# Fitting an antibody to a CheW-like domain

The starting design was an antibody Fv, a pair of heavy-chain and light-chain variable domains, set against a CheW-like domain-containing protein from Magnetococcales. All structures and outcomes here were computed rather than measured, so every effect on binding is a prediction.

Target sequence: MKPELVTPELLILLFHHQDSRLGIAARQVAHTQRWHPEHGLKNISYFHHCLHTGDSDPHYCDPYLLAPAARQHSNRALLVDRLQGVLALPYRQLHPWPPCLLPASQNPYWAIALPDTGAPILLLDLGRLLTARPPHLTGQDTPV

Starting design: VH: EVQLQQSGTVLARPGTSVKMSCKASGYTSSFTVDHWVKQRPGQGLEWIGSIFALIGLRNYKQKFKGKAKLTAVTSASTAYMEVNSLTNEDSAVYYCTRSDLTRGLEYWGQGTLVTVSA VL: DIQMTQTTSSLSASLGDRVTIGCRASQDIKNYLNWYQQKPDGAVRLLIYYASNLYSGVPSRFSGSGSGTHFSLTISNLEQEDIGTYFCHQAKTVHMTFGSGTKLEIK

Structure prediction before any mutation:
Amino acid sequence: MKPELVTPELLILLFHHQDSRLGIAARQVAHTQRWHPEHGLKNISYFHHCLHTGDSDPHYCDPYLLAPAARQHSNRALLVDRLQGVLALPYRQLHPWPPCLLPASQNPYWAIALPDTGAPILLLDLGRLLTARPPHLTGQDTPV
Amino acid sequence: EVQLQQSGTVLARPGTSVKMSCKASGYTSSFTVDHWVKQRPGQGLEWIGSIFALIGLRNYKQKFKGKAKLTAVTSASTAYMEVNSLTNEDSAVYYCTRSDLTRGLEYWGQGTLVTVSA
Amino acid sequence: DIQMTQTTSSLSASLGDRVTIGCRASQDIKNYLNWYQQKPDGAVRLLIYYASNLYSGVPSRFSGSGSGTHFSLTISNLEQEDIGTYFCHQAKTVHMTFGSGTKLEIK
């Protein structure tokens, strides 16, 4: 007997911002690397700036660069904190983002994952994140 | 079971400010969204704004921008709303309500009565 | 903003009756429509979410129907505890809005 299997899981890169668990679909990311001062800040977008939330600039404890897979963003990177690695999420755990929380034009979130155990994971679209905030052209900010 | 306890009745003079609180018990996750709703005597429910503290998101109905300020202290499971420049039109019951994102406004506080008089 | 219309402002019914409360949206809100009950003492509770889903702990005599722009809340076998004001609420847009309410009284 062979059941018809739909790909039951989404692979995400799991990272953290303040108390939030966040994910970006692994297919949107070409590679990751730890940020070092020699990278500078050119063509780097900060995760917290892409949300437009009004929080003060956070301290990045363990900064990583996410390089996008999409060609229109090929020379850009997103700086995130505390990248844990790849997680497989069953699609049954995914719930659509509520439209009442953010206007569609400003909404980088597309879903919320509710794992069987542990805290929820907020799922983001990397393309929307990079479009929402232009990269820094100089080393005006630092993640540490 | 989640319960929302709001701060007590306020008697205020015009031109002053009031800050009211909404404390959750039985659930301490930072995942939830807090909403505030106004009800004037004999009137319906009017959404003021929402705060999703986890990501620092604040949304306000246009008429309340600059009038109401929403904050939260996640570690204390407490949301706050401050209403400034009080007038008689601000006399109302103010409800806090909390949702887990997908199922409407699930939990409601008992309301805080604010009376503004000279 | 999306306007939510409850044409009936008050309604009188007898115990055991079946009552239906209507709600209309000024534009398509799909199924992002919720129903709340406000008791005479001011306490508010969620009854129905996403147009037709019964919230946990709400009696099965409550049901919701409709989609798009026309919605209904039905209470079958009306009980004394059902007195109060019923509000529809749209959560399709950031600026959420409520209907004006329908007050239900028992004869």

Residues are numbered sequentially along each chain, not by an antibody convention.

The antibody covered a largely nonpolar surface. In CDR-H1, heavy-chain Phe31 lay against target Ile112, Pro120 and Leu122. In CDR-H2, heavy-chain Phe52 met target Trp97, and heavy-chain Ile55 met target Tyr109. Heavy-chain Val33 and Leu57 pressed on target Leu101, whose backbone was hydrogen-bonded to heavy-chain Asn59. Light-chain Tyr32, Ala91, Val94 and Met96 together covered target Pro99, Cys100, Leu102 and Pro103.

## CDR-H1, CDR-H2 and light-chain Tyr32

The first candidate, heavy-chain Phe31Trp/Leu54Phe with light-chain Thr93Pro, ranked far lower than the start. Heavy-chain Leu54 had rested on target Asp19 and Ser20, with a backbone hydrogen bond to the latter, while light-chain Thr93 had grazed target Pro99 and Cys100. No reliable pose emerged to show new contacts. The larger rings may have crowded the interface, or proline may have distorted CDR-L3.

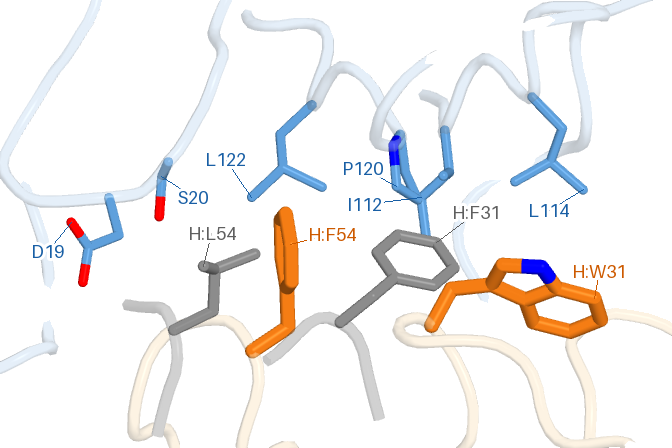
Heavy-chain Phe31Trp/Leu54Phe is shown near target Asp19, Ser20, Ile112 and Pro120, with old side chains gray, new ones orange and target residues blue. In every panel, a dashed line is a polar contact in that particular model; the discussion ignores those that don't recur across predictions.

Heavy-chain Gly56Thr with light-chain Tyr32Leu ranked about level with the start and was not kept. The threonine only brushed target His52 and Thr53, and the leucine loosened tyrosine's contact with target Pro99. Heavy-chain Ile55 gained packing against target His52, Trp97 and Leu122, perhaps offsetting losses elsewhere at target Ser20 and Cys100.

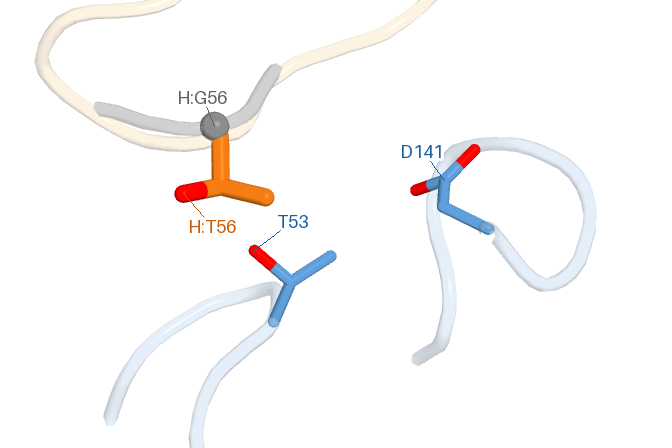
Heavy-chain Gly56Thr appears with target Thr53 and Asp141, the old binder laid onto the new pose.

Heavy-chain Leu57Lys/Arg58Lys was a far poorer predicted binder and could not be placed with confidence. Heavy-chain Leu57 had nestled against target Leu101 and Leu102, whereas heavy-chain Arg58 had hardly reached target Thr53. Putting a charge against the target leucines seems the likelier fault, since they cannot replace the water it would shed.

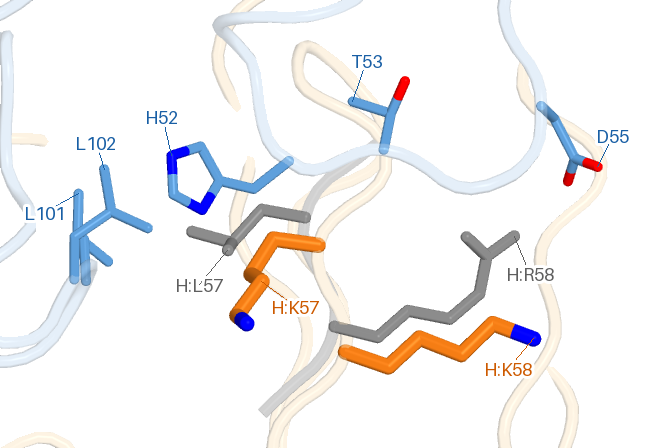
Heavy-chain Leu57Lys/Arg58Lys is drawn beside target Thr53, Leu101 and Leu102.

Heavy-chain Leu57Thr with light-chain Tyr32Asp was far inferior by the score, with no trustworthy pose. Threonine offered less nonpolar surface to target Leu101 and Leu102, and aspartate put a charge where a ring had met target Pro99. Either change could have been costly.

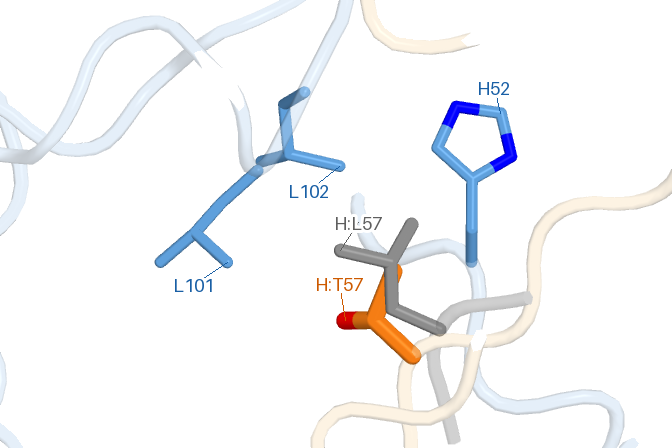
Heavy-chain Leu57Thr is shown with target His52, Leu101 and Leu102.

Heavy-chain Phe31Tyr/Gly56Asn ranked higher than the start and became the best design so far. The tyrosine kept target Pro120 but gave up packing on target Ile112 and Leu122. Where glycine had scarcely touched, asparagine lay against target Thr53 and hydrogen-bonded to target Asp55. Heavy-chain Ile55 and Leu57 also gained target His52, and the former reached target Trp97. An amide plausibly suited this polar edge, though neither replacement was tested alone.

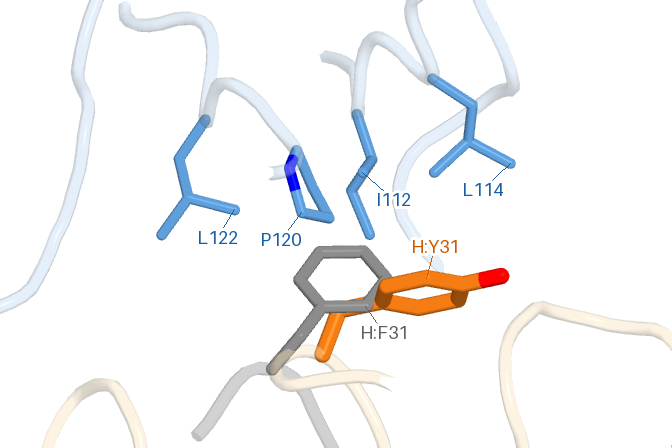
Heavy-chain Phe31Tyr appears among target Ile112, Leu114, Pro120 and Leu122.

## CDR-H3 and the light chain around target Pro99

Heavy-chain Thr102Pro with light-chain Ala91Ser/Val94Pro was a poorer predicted binder than the best design so far. Heavy-chain position 102 had no stable contact before or after. Light-chain Ser91 loosened alanine's hold on target Cys100, while light-chain Pro94 picked up that cysteine and retained target Leu102 and Pro103. This exchange does not readily explain the decline.

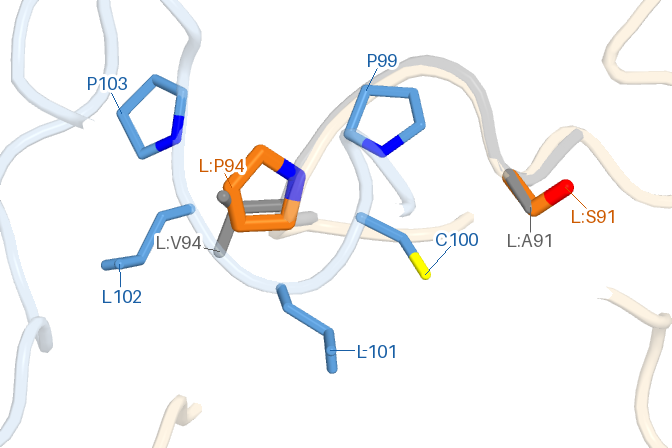
Light-chain Ala91Ser/Val94Pro is drawn along target Pro99 through Pro103.

The pairing of heavy-chain Leu101Met with light-chain Tyr32Lys ranked lower. The leucine had met target Ile112; in a shifted pose, methionine met target Pro98 and Cys100 instead. Lysine lost the contact with target Pro99, and light-chain Ala91 and Met96 came away from target Cys100. Both new side chains are flexible and may have positioned the antibody less firmly.

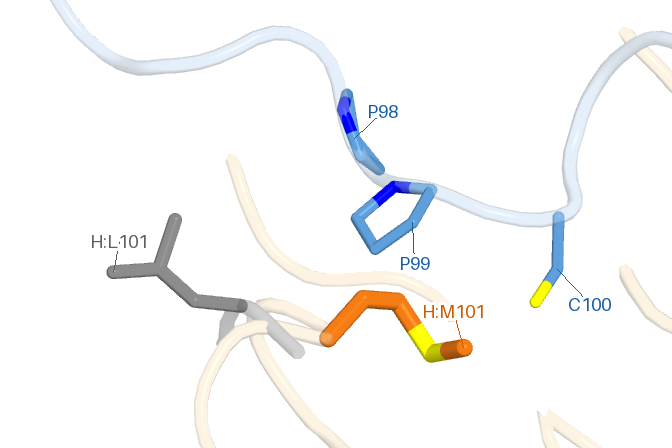
Heavy-chain Leu101Met is shown near target Pro98, Pro99 and Cys100, with the old binder overlaid on the new pose.

Heavy-chain Thr102Pro with light-chain Lys92Tyr left the ranking essentially unchanged, and neither was retained. The contacts agreed: proline, like threonine, made no lasting contact, and tyrosine skimmed target Pro99 and Cys100 much as lysine had.

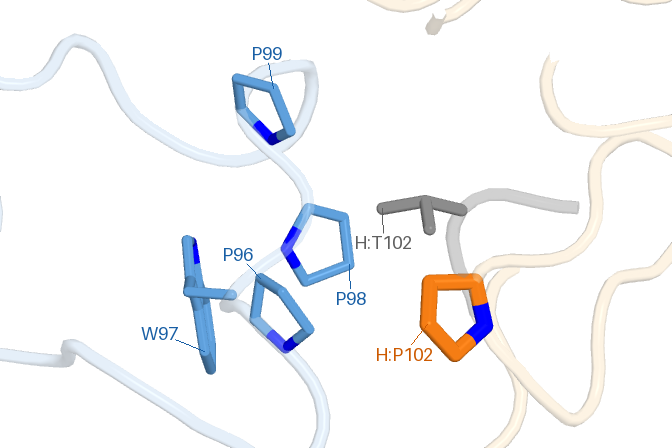
Heavy-chain Thr102Pro appears beside target Pro96 through Pro99.

## CDR-H2 and CDR-L3

Heavy-chain Leu54Phe/Leu101Tyr with light-chain Ala91Gln proved far inferior by the score. The original side chains had fitted against target Asp19 and Ser20, target Ile112, and target Cys100, respectively. Each replacement added bulk, so crowding is a reasonable guess, but there was no dependable pose in which to check it.

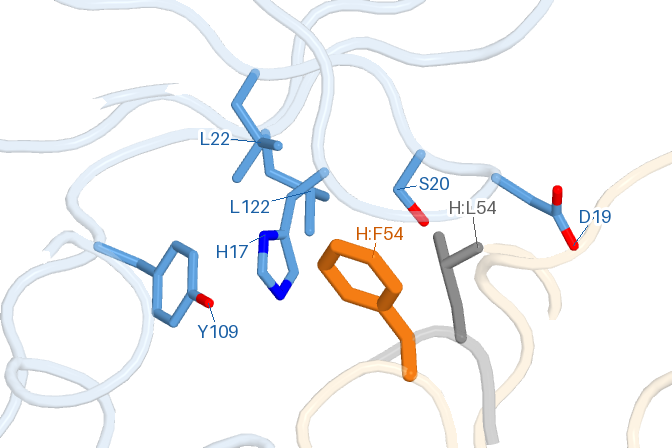
Heavy-chain Leu54Phe is drawn with target Asp19, Ser20, Tyr109 and Leu122.

Light-chain Ala91Ser/Lys92Tyr roughly tied with the best design so far and was set aside. Serine reduced alanine's packing on target Cys100 to a light touch, and tyrosine only grazed target Pro99. This part of CDR-L3 appeared to tolerate some change.

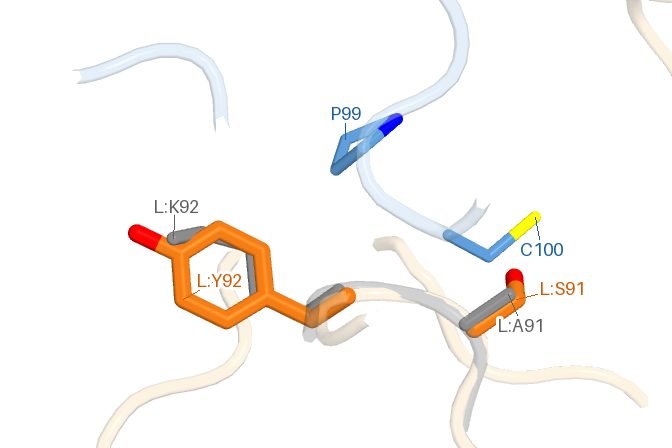
Light-chain Ala91Ser/Lys92Tyr is shown beside target Pro99 and Cys100.

With heavy-chain Ser30Leu/Leu57Ala/Asn59Val, the design ranked far lower and had no convincing pose. Heavy-chain Ser30 had made no consistent contact, but heavy-chain Leu57 had spanned target His52, Leu101 and Leu102, a reach that alanine lacks. Valine's side chain also cannot reproduce asparagine's hydrogen bond to the backbone of target Leu101. The CDR-H2 replacements are therefore the likelier causes.

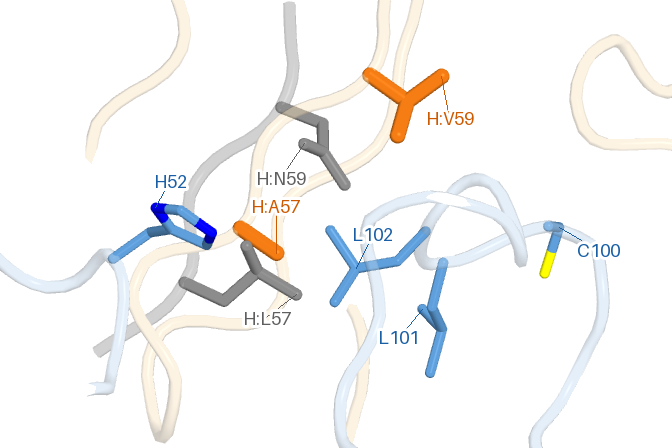
Heavy-chain Leu57Ala/Asn59Val appears with target His52, Cys100, Leu101 and Leu102.

## CDR-H3 and CDR-L3 along the proline-rich stretch

Heavy-chain Ser99Gln with light-chain Lys92Tyr was a better predicted binder, and both replacements joined the best design so far. Serine had made no steady contact, whereas the longer glutamine just reached target Pro98, Cys100 and Leu101. Tyrosine still only skimmed target Pro99 and Cys100, and heavy-chain Leu54 traded target Ser20 for the more hydrophobic target Leu122. Earlier candidates carrying this tyrosine had tied, which points toward glutamine without isolating it.

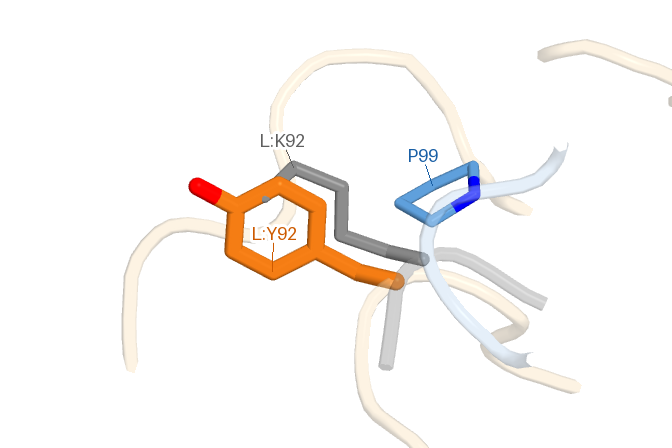
Light-chain Lys92Tyr is drawn next to target Pro99.

Heavy-chain Thr102Pro with light-chain Thr93Ser was inferior by the score. By now heavy-chain Thr102 rested on target Pro96 and Pro98, and proline exchanged these for target His95. Heavy-chain Tyr31, Leu54 and Ile55 lost target Leu114, Leu122 and His52, respectively, although other contacts formed. Light-chain position 93 stayed marginal, so the proline may have mattered more, displacing a threonine that had become useful.

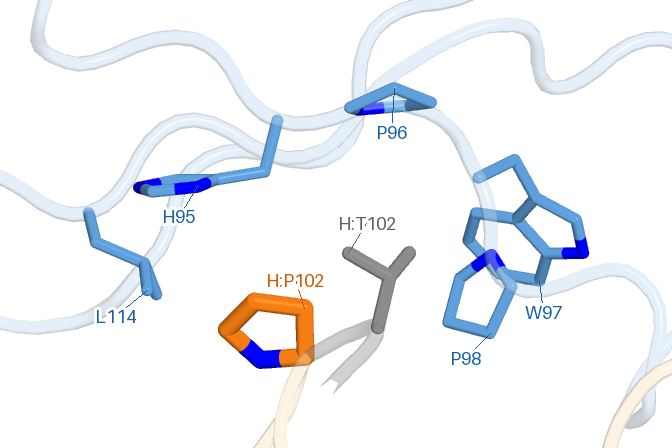
Heavy-chain Thr102Pro is shown among target His95, Pro96, Pro98 and Leu114.

Heavy-chain Asp100Lys with light-chain Ala91Ser/Val94Pro was superior by the score and became the best design so far. Light-chain Pro94 added target Cys100 to valine's contacts with target Leu102 and Pro103. Light-chain position 91 remained a glancing contact, and light-chain Tyr92 settled onto target Pro99. Neither aspartate nor lysine at heavy-chain position 100 engaged the target steadily. The same light-chain pair had ranked lower alongside heavy-chain Thr102Pro in an earlier background, so its value may depend on context, or the charge reversal may have helped indirectly.

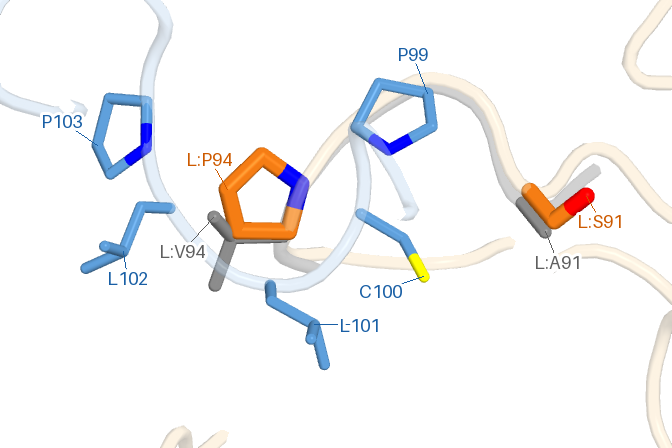
Light-chain Ala91Ser/Val94Pro appears with target Pro99, Cys100, Leu102 and Pro103.

Heavy-chain Thr32Ala/Thr102Pro with light-chain Thr93Ser was a far poorer predicted binder and was not kept. Proline gave up threonine's packing on target Pro96 and Pro98 for faint contacts, and the pose shifted. Heavy-chain Ile55 lost its packing and backbone hydrogen bond with target His52. Heavy-chain Tyr31 left target Leu114 for target Leu122 and hydrogen-bonded to the backbones of target Arg21 and Pro120, evidently without compensating. Light-chain position 93 changed little, and heavy-chain position 32 had no stable contact either way, so any effect there was probably indirect.

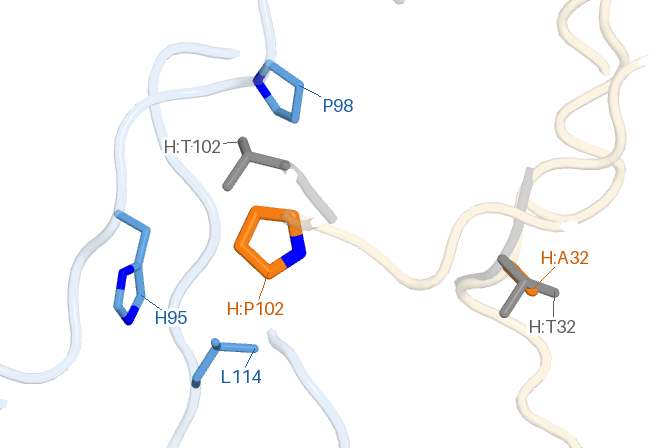
Heavy-chain Thr32Ala/Thr102Pro is drawn with target His95, Pro98 and Leu114, the old binder superimposed on the new pose.

## The whole interface

The best design overall carried heavy-chain Phe31Tyr/Gly56Asn/Ser99Gln/Asp100Lys and light-chain Ala91Ser/Lys92Tyr/Val94Pro. It ranked far higher than the start, and its interface was predicted with confidence.

Final design: VH: EVQLQQSGTVLARPGTSVKMSCKASGYTSSYTVDHWVKQRPGQGLEWIGSIFALINLRNYKQKFKGKAKLTAVTSASTAYMEVNSLTNEDSAVYYCTRQKLTRGLEYWGQGTLVTVSA VL: DIQMTQTTSSLSASLGDRVTIGCRASQDIKNYLNWYQQKPDGAVRLLIYYASNLYSGVPSRFSGSGSGTHFSLTISNLEQEDIGTYFCHQSYTPHMTFGSGTKLEIK

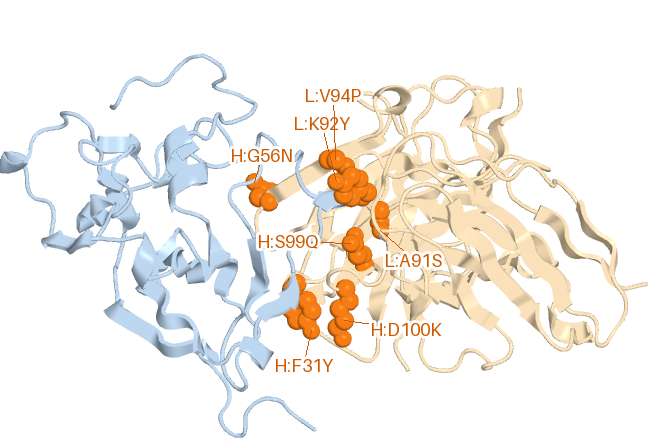
The final complex shows the target in pale blue and the binder in pale orange, with side chains that differ from the start as orange spheres.

The predictions favor a hydrophobic center: heavy-chain Val33, Phe52, Ile55 and Leu57 over target Trp97, Leu101, Leu102 and Tyr109, with heavy-chain Asn59 bonding to the target backbone. Beside it, they favor leucines at heavy-chain positions 54 and 101 against target Leu122 and Ile112, and an aromatic ring at heavy-chain position 31 on target Pro120. Along the target's proline-rich stretch, they favor heavy-chain Thr102 on Pro96 and Pro98, light-chain Tyr32 and Tyr92 on Pro99, and nonpolar light-chain Pro94 and Met96 around Cys100. Amides at heavy-chain positions 56 and 99 also accompanied gains.

The predictions argue against charged or smaller side chains at heavy-chain position 57, losing the amide at heavy-chain position 59, phenylalanine at heavy-chain position 54, and charge at light-chain position 32. Proline at heavy-chain position 102 was at best tolerated. Because every candidate combined replacements, each of these preferences remains an inference.